Student: What surface does this 63-residue minibinder cover on its target, a ketosteroid isomerase-related protein from Sphingobacterium?

Target: MKIIAPQDCDNAPKRRIIRDLNIAFAKGDVKALADQFHQDIEWEMVGDKTISGFEAVVDYLEKIKSSKADALELKQILSHGKYAAASGILSFKTEKIAFHDFYEFSSAGSSKIKKISSMAISI

Starting binder: SEDEPLTPEESEALQAVLRSLARKRNGPSAIFLVALAEQVAEDPGFTKRRAREMLERVEEVLQ

Here is the predicted structure of the unmutated complex.
Amino acid sequence: MKIIAPQDCDNAPKRRIIRDLNIAFAKGDVKALADQFHQDIEWEMVGDKTISGFEAVVDYLEKIKSSKADALELKQILSHGKYAAASGILSFKTEKIAFHDFYEFSSAGSSKIKKISSMAISI
Amino acid sequence: SEDEPLTPEESEALQAVLRSLARKRNGPSAIFLVALAEQVAEDPGFTKRRAREMLERVEEVLQ
């Protein structure tokens, strides 16, 4: 898997966390993902469903985990206070999926993610 | 028997269904479904049993 990410993510702790989170997702590393989750995490898939609670989110990730993508390109990763956002593309052999995710940490000083809101489309 | 591989036509149909489902979803479920379609495409020995088990897993994830 080829991985491209902004070179300056280490300039902010939350940007580094979100970079590493998306890399772990692309590799199917559920343990690494779970290490960043608050117990009350909610994952909203906009227009589809919301999965609530640590155990439910981890169980979902275990069911969907994959390392089949040929490339992950993280385009922009931003943070401000307890909020962060990322945009990127997962590339497969015949398809690409563009994603725009928003994240809310439990506080400005916390490394634990309390909410994820995801939008992704085939391109 | 379920231990037989999918025919090429059956393999293409399964891939098309998975990709069609992916276009109707948003977020990680779409990525999951595309990854499954790639798994089918890469394995000419993909069995009818694996296809049934895969579709059961898809149903669980999309619930």

Tutor: It covers a hydrophobic patch of helix and strand, including target Phe25, Trp43, Met45, Tyr60, Ile64, Leu90 and Ile97. Around this lie the target's Asp48, its Lys63 and its loop from Phe92 to Glu95. All structures and outcomes here are computed predictions, untested by experiment.

Student: Binder Arg57, in helix 3, hydrogen-bonds to the backbone of target Lys63. How does predicted affinity change with R57L?

Tutor: It rises, so this design becomes the parent sequence, on which the next edit is made. Leucine trades the hydrogen bond for packing against Lys63, which also gains a salt bridge with binder Glu60. Removing a positive charge beside that lysine probably helps.

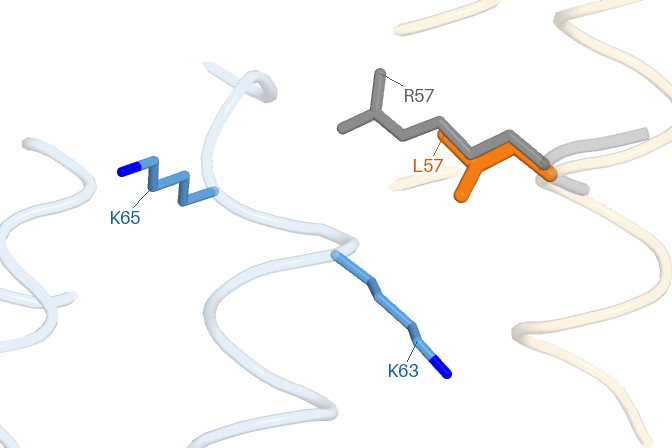
R57L beside target Lys63 and Lys65, with the old side chain gray, the new one orange and target residues blue. In every panel, a dashed line is a polar contact in that particular model; a bond that most other predictions lack is treated as absent in the text.

Student: Binder Ile31, in helix 2, rests against target Phe25, Leu90, Phe92 and Ile97. Does I31V help or harm binding?

Tutor: Neither, really, in the predictions, and Ile31 stays. Valine reaches the same residues, so this pocket seems to tolerate a smaller side chain with the same branching.

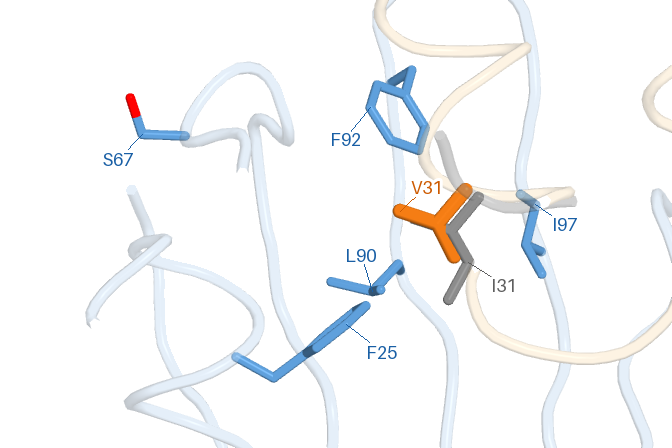
I31V among target Phe25, Leu90, Phe92 and Ile97.

Student: Binder Ser29, early in helix 2, hydrogen-bonds to target Tyr60 through both side chain and backbone. What does S29N do to the strength of the complex?

Tutor: It is predicted to strengthen it, and the edit joins the parent sequence. Asparagine keeps those bonds, adds one to target Asp48 and lies against target Met45. Binder Arg25 and Asn26 also gain contacts with Asp48. The longer amide likely bridges groups that serine cannot span.

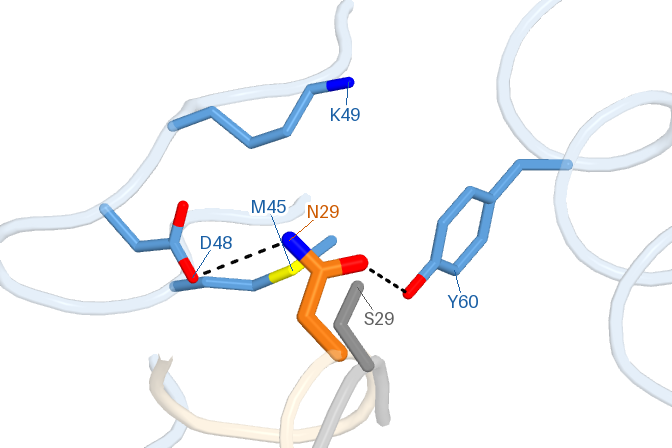
S29N with target Met45, Asp48, Lys49 and Tyr60.

Student: Binder Glu42, late in helix 2, forms a salt bridge with target Lys93. Describe the effect of E42S on affinity.

Tutor: Predicted affinity holds steady, and Glu42 remains. Serine makes no lasting target contact, suggesting that the bridge is worth little, as is common where water competes for the charges.

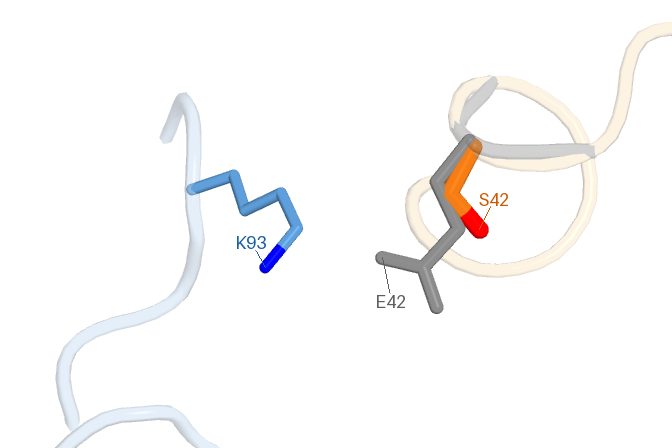
E42S beside target Lys93.

Student: Binder Gly27, in the loop before helix 2, only grazes target Ser118, Met119 and Ala120. Tell me plainly whether G27Y helps or harms.

Tutor: It harms predicted binding badly, so glycine stays. Tyrosine contacts target Phe25, Phe99, Ser118 and Ala120, but binder Arg25 and Asn26 each lose a contact with target Asp48, and binder Asn29 leaves target Met45. Fitting the ring probably displaces the loop.

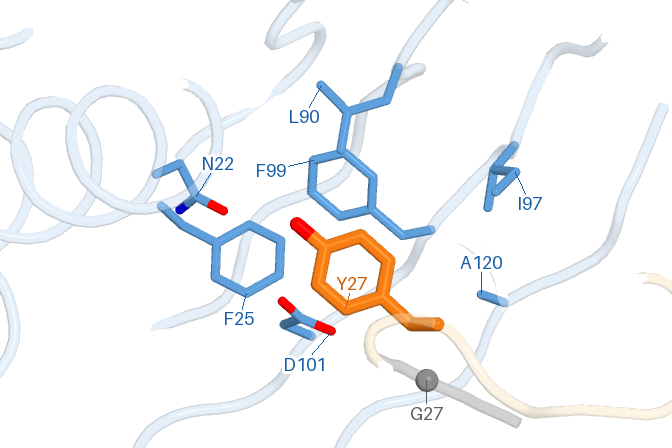
G27Y near target Phe25, Phe99 and Ala120.

Student: In that loop, binder Asn26 hydrogen-bonds to the backbone of target Val46 and Ala120, touches Met119, and bonds to Asp48 through its own backbone. What does N26P do to the complex?

Tutor: It greatly weakens the modelled complex and is dropped. Proline sits against target Gly47 and Asp48 without those hydrogen bonds, and binder Pro28 loses contact with target Phe25. Proline has neither a side-chain amide nor a backbone NH, which likely explains the loss.

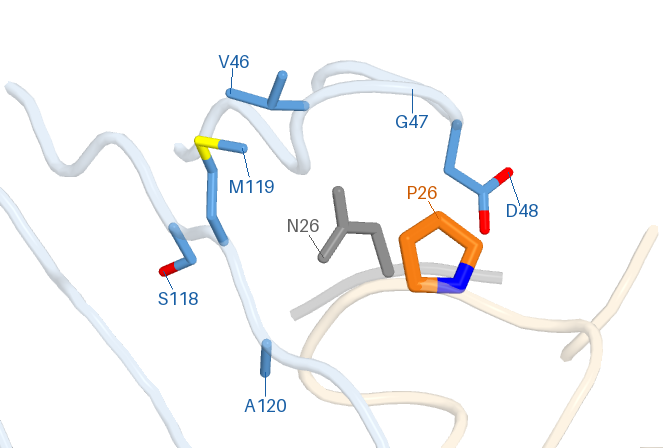
N26P with target Val46, Gly47, Asp48, Met119 and Ala120.

Student: Binder Phe32, in helix 2, leans on target Ile64. How does affinity respond to F32I?

Tutor: Predicted affinity falls sharply, so Phe32 is retained. Isoleucine still meets Ile64 and adds target Ser67, so the contacts don't explain the drop. The flat ring may fill this space better.

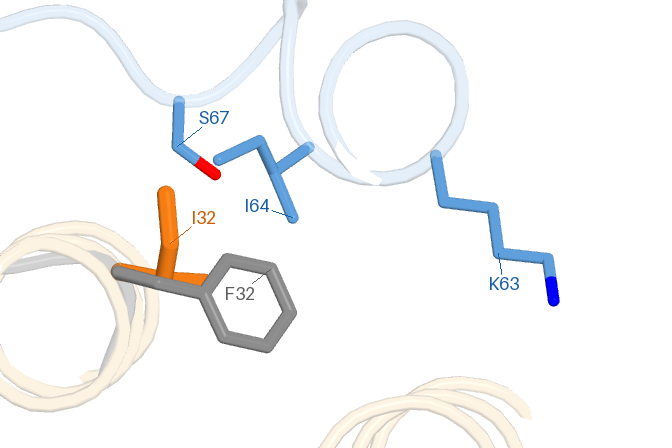
F32I beside target Lys63, Ile64 and Ser67.

Student: Binder Glu38, in helix 2, touches target Phe92 and Thr94, hydrogen-bonding to the backbone from Lys93 to Glu95 and to Thr94's side chain. It also lies near Glu95's negative charge. Does E38S help or harm?

Tutor: It helps predicted binding and enters the parent sequence. Serine keeps the bonds to Lys93 and Thr94 and nestles against Glu95, as binder Arg19 and Ala37 now do too, although binder Glu42 loses its salt bridge. A small neutral hydroxyl plausibly satisfies this loop without repelling it.

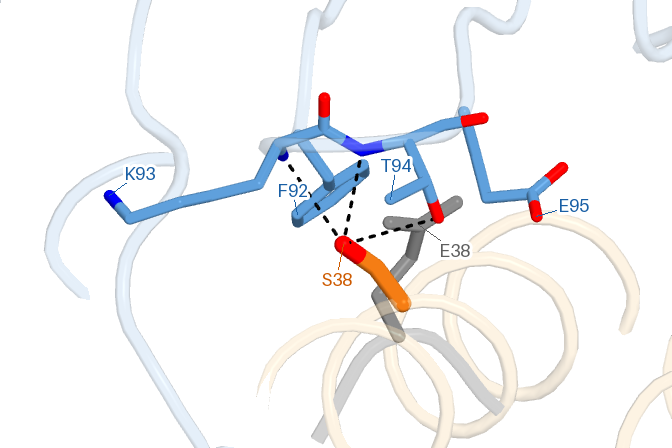
E38S against target Phe92, Lys93, Thr94 and Glu95.

Student: Next along, binder Gln39 hydrogen-bonds to target Ser66 and Ser67. What does Q39M do to the strength of the complex?

Tutor: Nothing notable is predicted, and Gln39 stays. Methionine keeps touching Ser67 but loses the hydrogen bonds, which perhaps offer little over bonds to water.

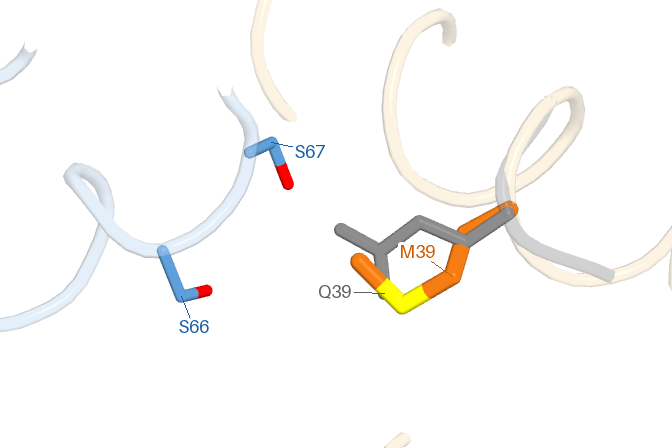
Q39M beside target Ser66 and Ser67.

Student: Binder Glu60, in helix 3, lies against target Lys63 in a salt bridge. Describe the change in affinity from E60Q.

Tutor: Predicted affinity is about level, so the parent sequence stands. Glutamine hardly reaches Lys63. This suggests that the bridge, which appears with R57L, is not the main source of that edit's benefit.

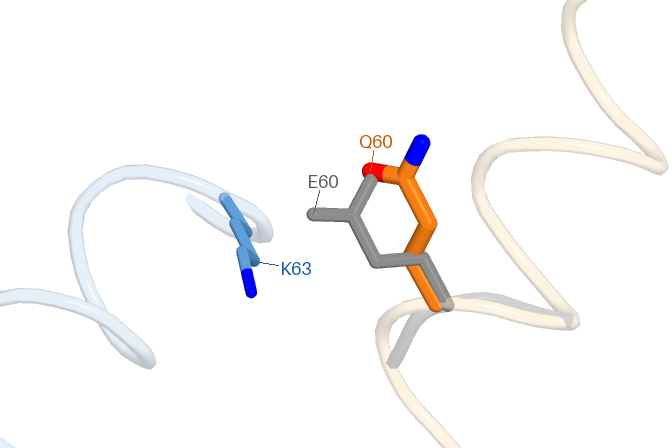
E60Q beside target Lys63.

Student: Back to binder Ile31, among target Phe25, Leu90, Phe92 and Ile97. Is I31L a help or a harm?

Tutor: It harms predicted binding and is set aside. Leucine meets the same residues, but binder Val34 loses contact with target Phe92 and Ile97. Isoleucine and valine both branch at the beta carbon, while leucine branches farther out, which may disturb the neighbouring packing.

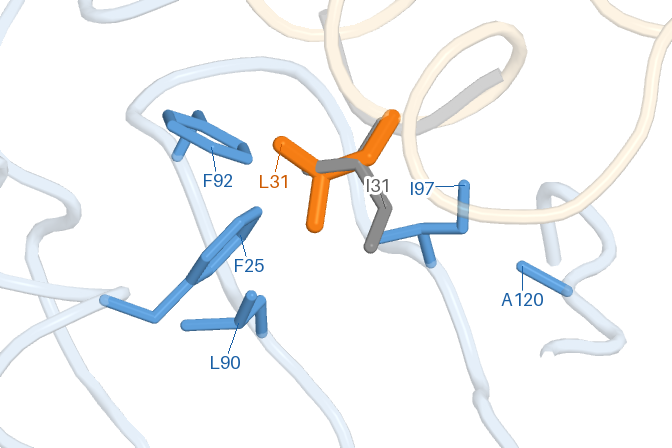
I31L among target Phe25, Leu90, Phe92 and Ile97.

Student: In the current parent sequence, binder Leu57 only brushes target Lys63. What does L57A do to the complex?

Tutor: Its computed strength hardly changes, and Leu57 stays. Alanine has no stable target contact yet does about as well, so the earlier gain probably comes more from removing arginine than from adding leucine.

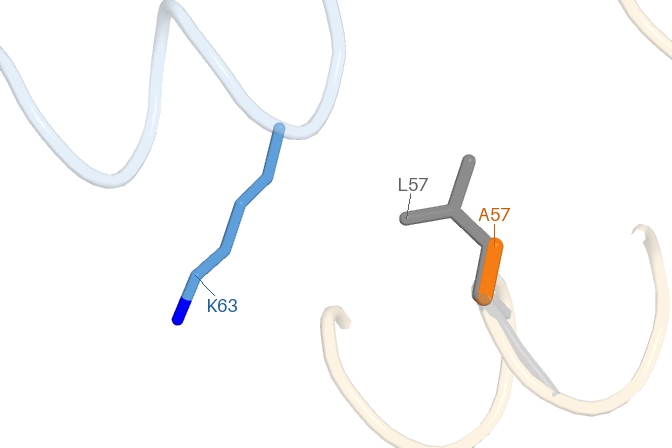
L57A near target Lys63.

Student: Binder Ala41, in helix 2, touches target Thr94. What happens to affinity with A41G?

Tutor: Predicted affinity holds steady, and alanine is kept. Glycine makes only faint contact with Thr94, so the methyl group seems to contribute little.

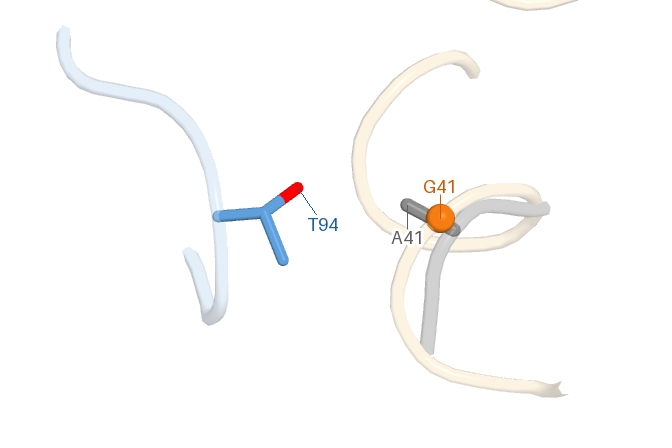
A41G beside target Thr94.

Student: Binder Ala35, midway along helix 2, sits against target Phe92. Does A35S help or harm binding?

Tutor: Neither, by the predictions, so Ala35 remains. Serine keeps that contact and adds packing and a hydrogen bond with target Ser67. The new bond may merely repay the cost of taking water off the hydroxyl.

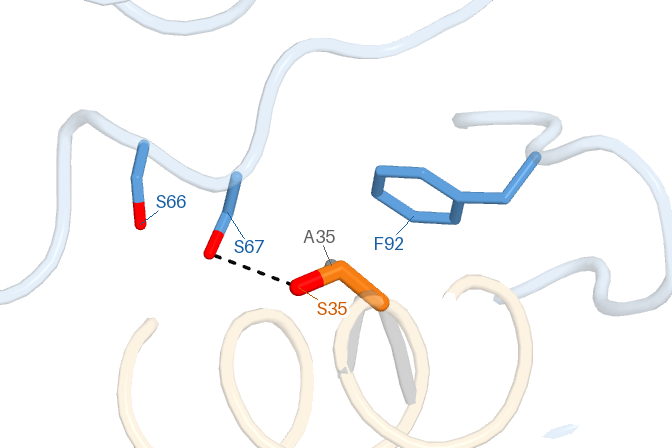
A35S with target Ser66, Ser67 and Phe92.

Student: Binder Ala37, in the same helix, contacts target Glu95. What does A37V do to the strength of the complex?

Tutor: Nothing notable in the model, and the parent sequence is unchanged. Valine also contacts Glu95, while binder Arg19 stops packing there. The extra bulk may just exchange one contact for another.

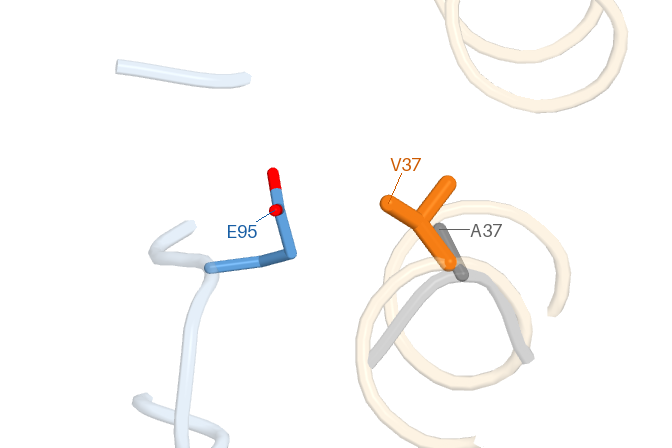
A37V beside target Glu95.

Student: Binder Gly27 now lightly touches target Met45, Ser118, Met119 and Ala120. Describe the change in affinity from G27Q.

Tutor: Predicted affinity falls steeply, and Gly27 stays. This design has no reliably predicted placement on the target, so its contacts can't be described. With tyrosine also faring badly, the loop probably needs glycine's small size or backbone freedom.

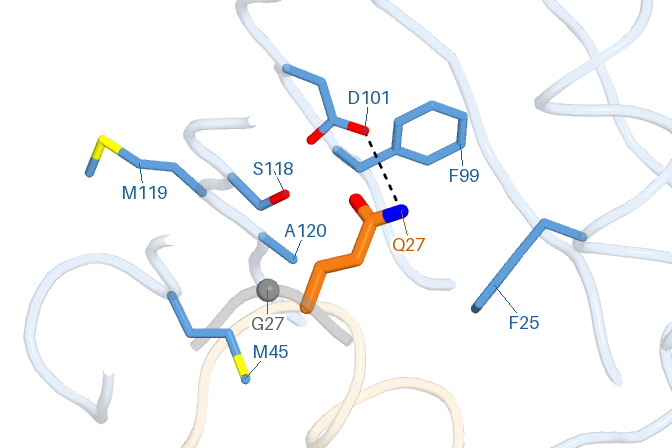
G27Q with target Phe25, Met45, Ser118, Met119 and Ala120.

Student: Binder Ser38 hydrogen-bonds to target Lys93 and Thr94 and rests on Glu95. Tell me plainly whether S38D helps or harms.

Tutor: It harms predicted binding, so serine is kept. Aspartate touches target Phe92 and Lys93 and still bonds to Lys93's backbone and Thr94's side chain. However, it loses the Thr94 backbone bond and the Glu95 contact, and binder Ala37 and Ala41 stop packing against that loop. Both acids trail serine, which points to negative charge, more than length, as the likely problem.

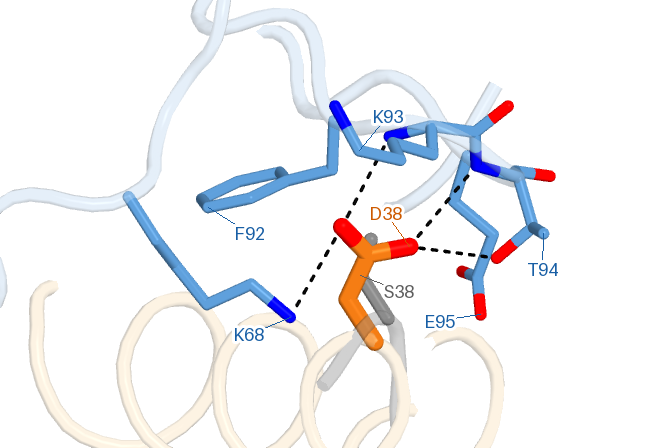
S38D against target Phe92, Lys93, Thr94 and Glu95.

Student: Which design ranks best overall?

Tutor: The one carrying R57L+S29N+E38S. Its predicted binding is far better than the starting design's, and its interface is modelled with confidence.

Final binder: SEDEPLTPEESEALQAVLRSLARKRNGPNAIFLVALASQVAEDPGFTKRRAREMLELVEEVLQ

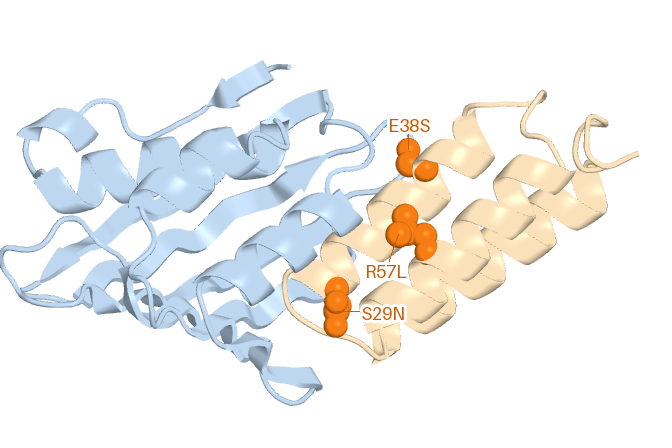
The final complex, with the target pale blue, the binder pale orange and the side chains changed by R57L+S29N+E38S as orange spheres.

Student: So what does this target want from a binder?

Tutor: The predictions favor an interface carried by helix 2 and the loop before it. In the binder's loop, they favor Asn26 for hydrogen bonds to the target's backbone, followed by Gly27. In the helix, they favor Asn29 linking target Asp48 and Tyr60, beta-branched isoleucine or valine at position 31 in the hydrophobic pocket, aromatic Phe32 against target Ile64, and small, neutral Ser38 beside target Glu95. Binder Pro28 and Val34 add hydrophobic contacts, and binder Arg19 and Arg25 add salt bridges, though no edit tests these.

Leucine and alanine serve about equally at binder position 57, and positions 35, 37, 39, 41, 42 and 60 each tolerate the one substitution tried. The predictions favor avoiding proline at binder position 26, large side chains at 27, leucine at 31, isoleucine at 32, an acid at 38 and arginine at 57.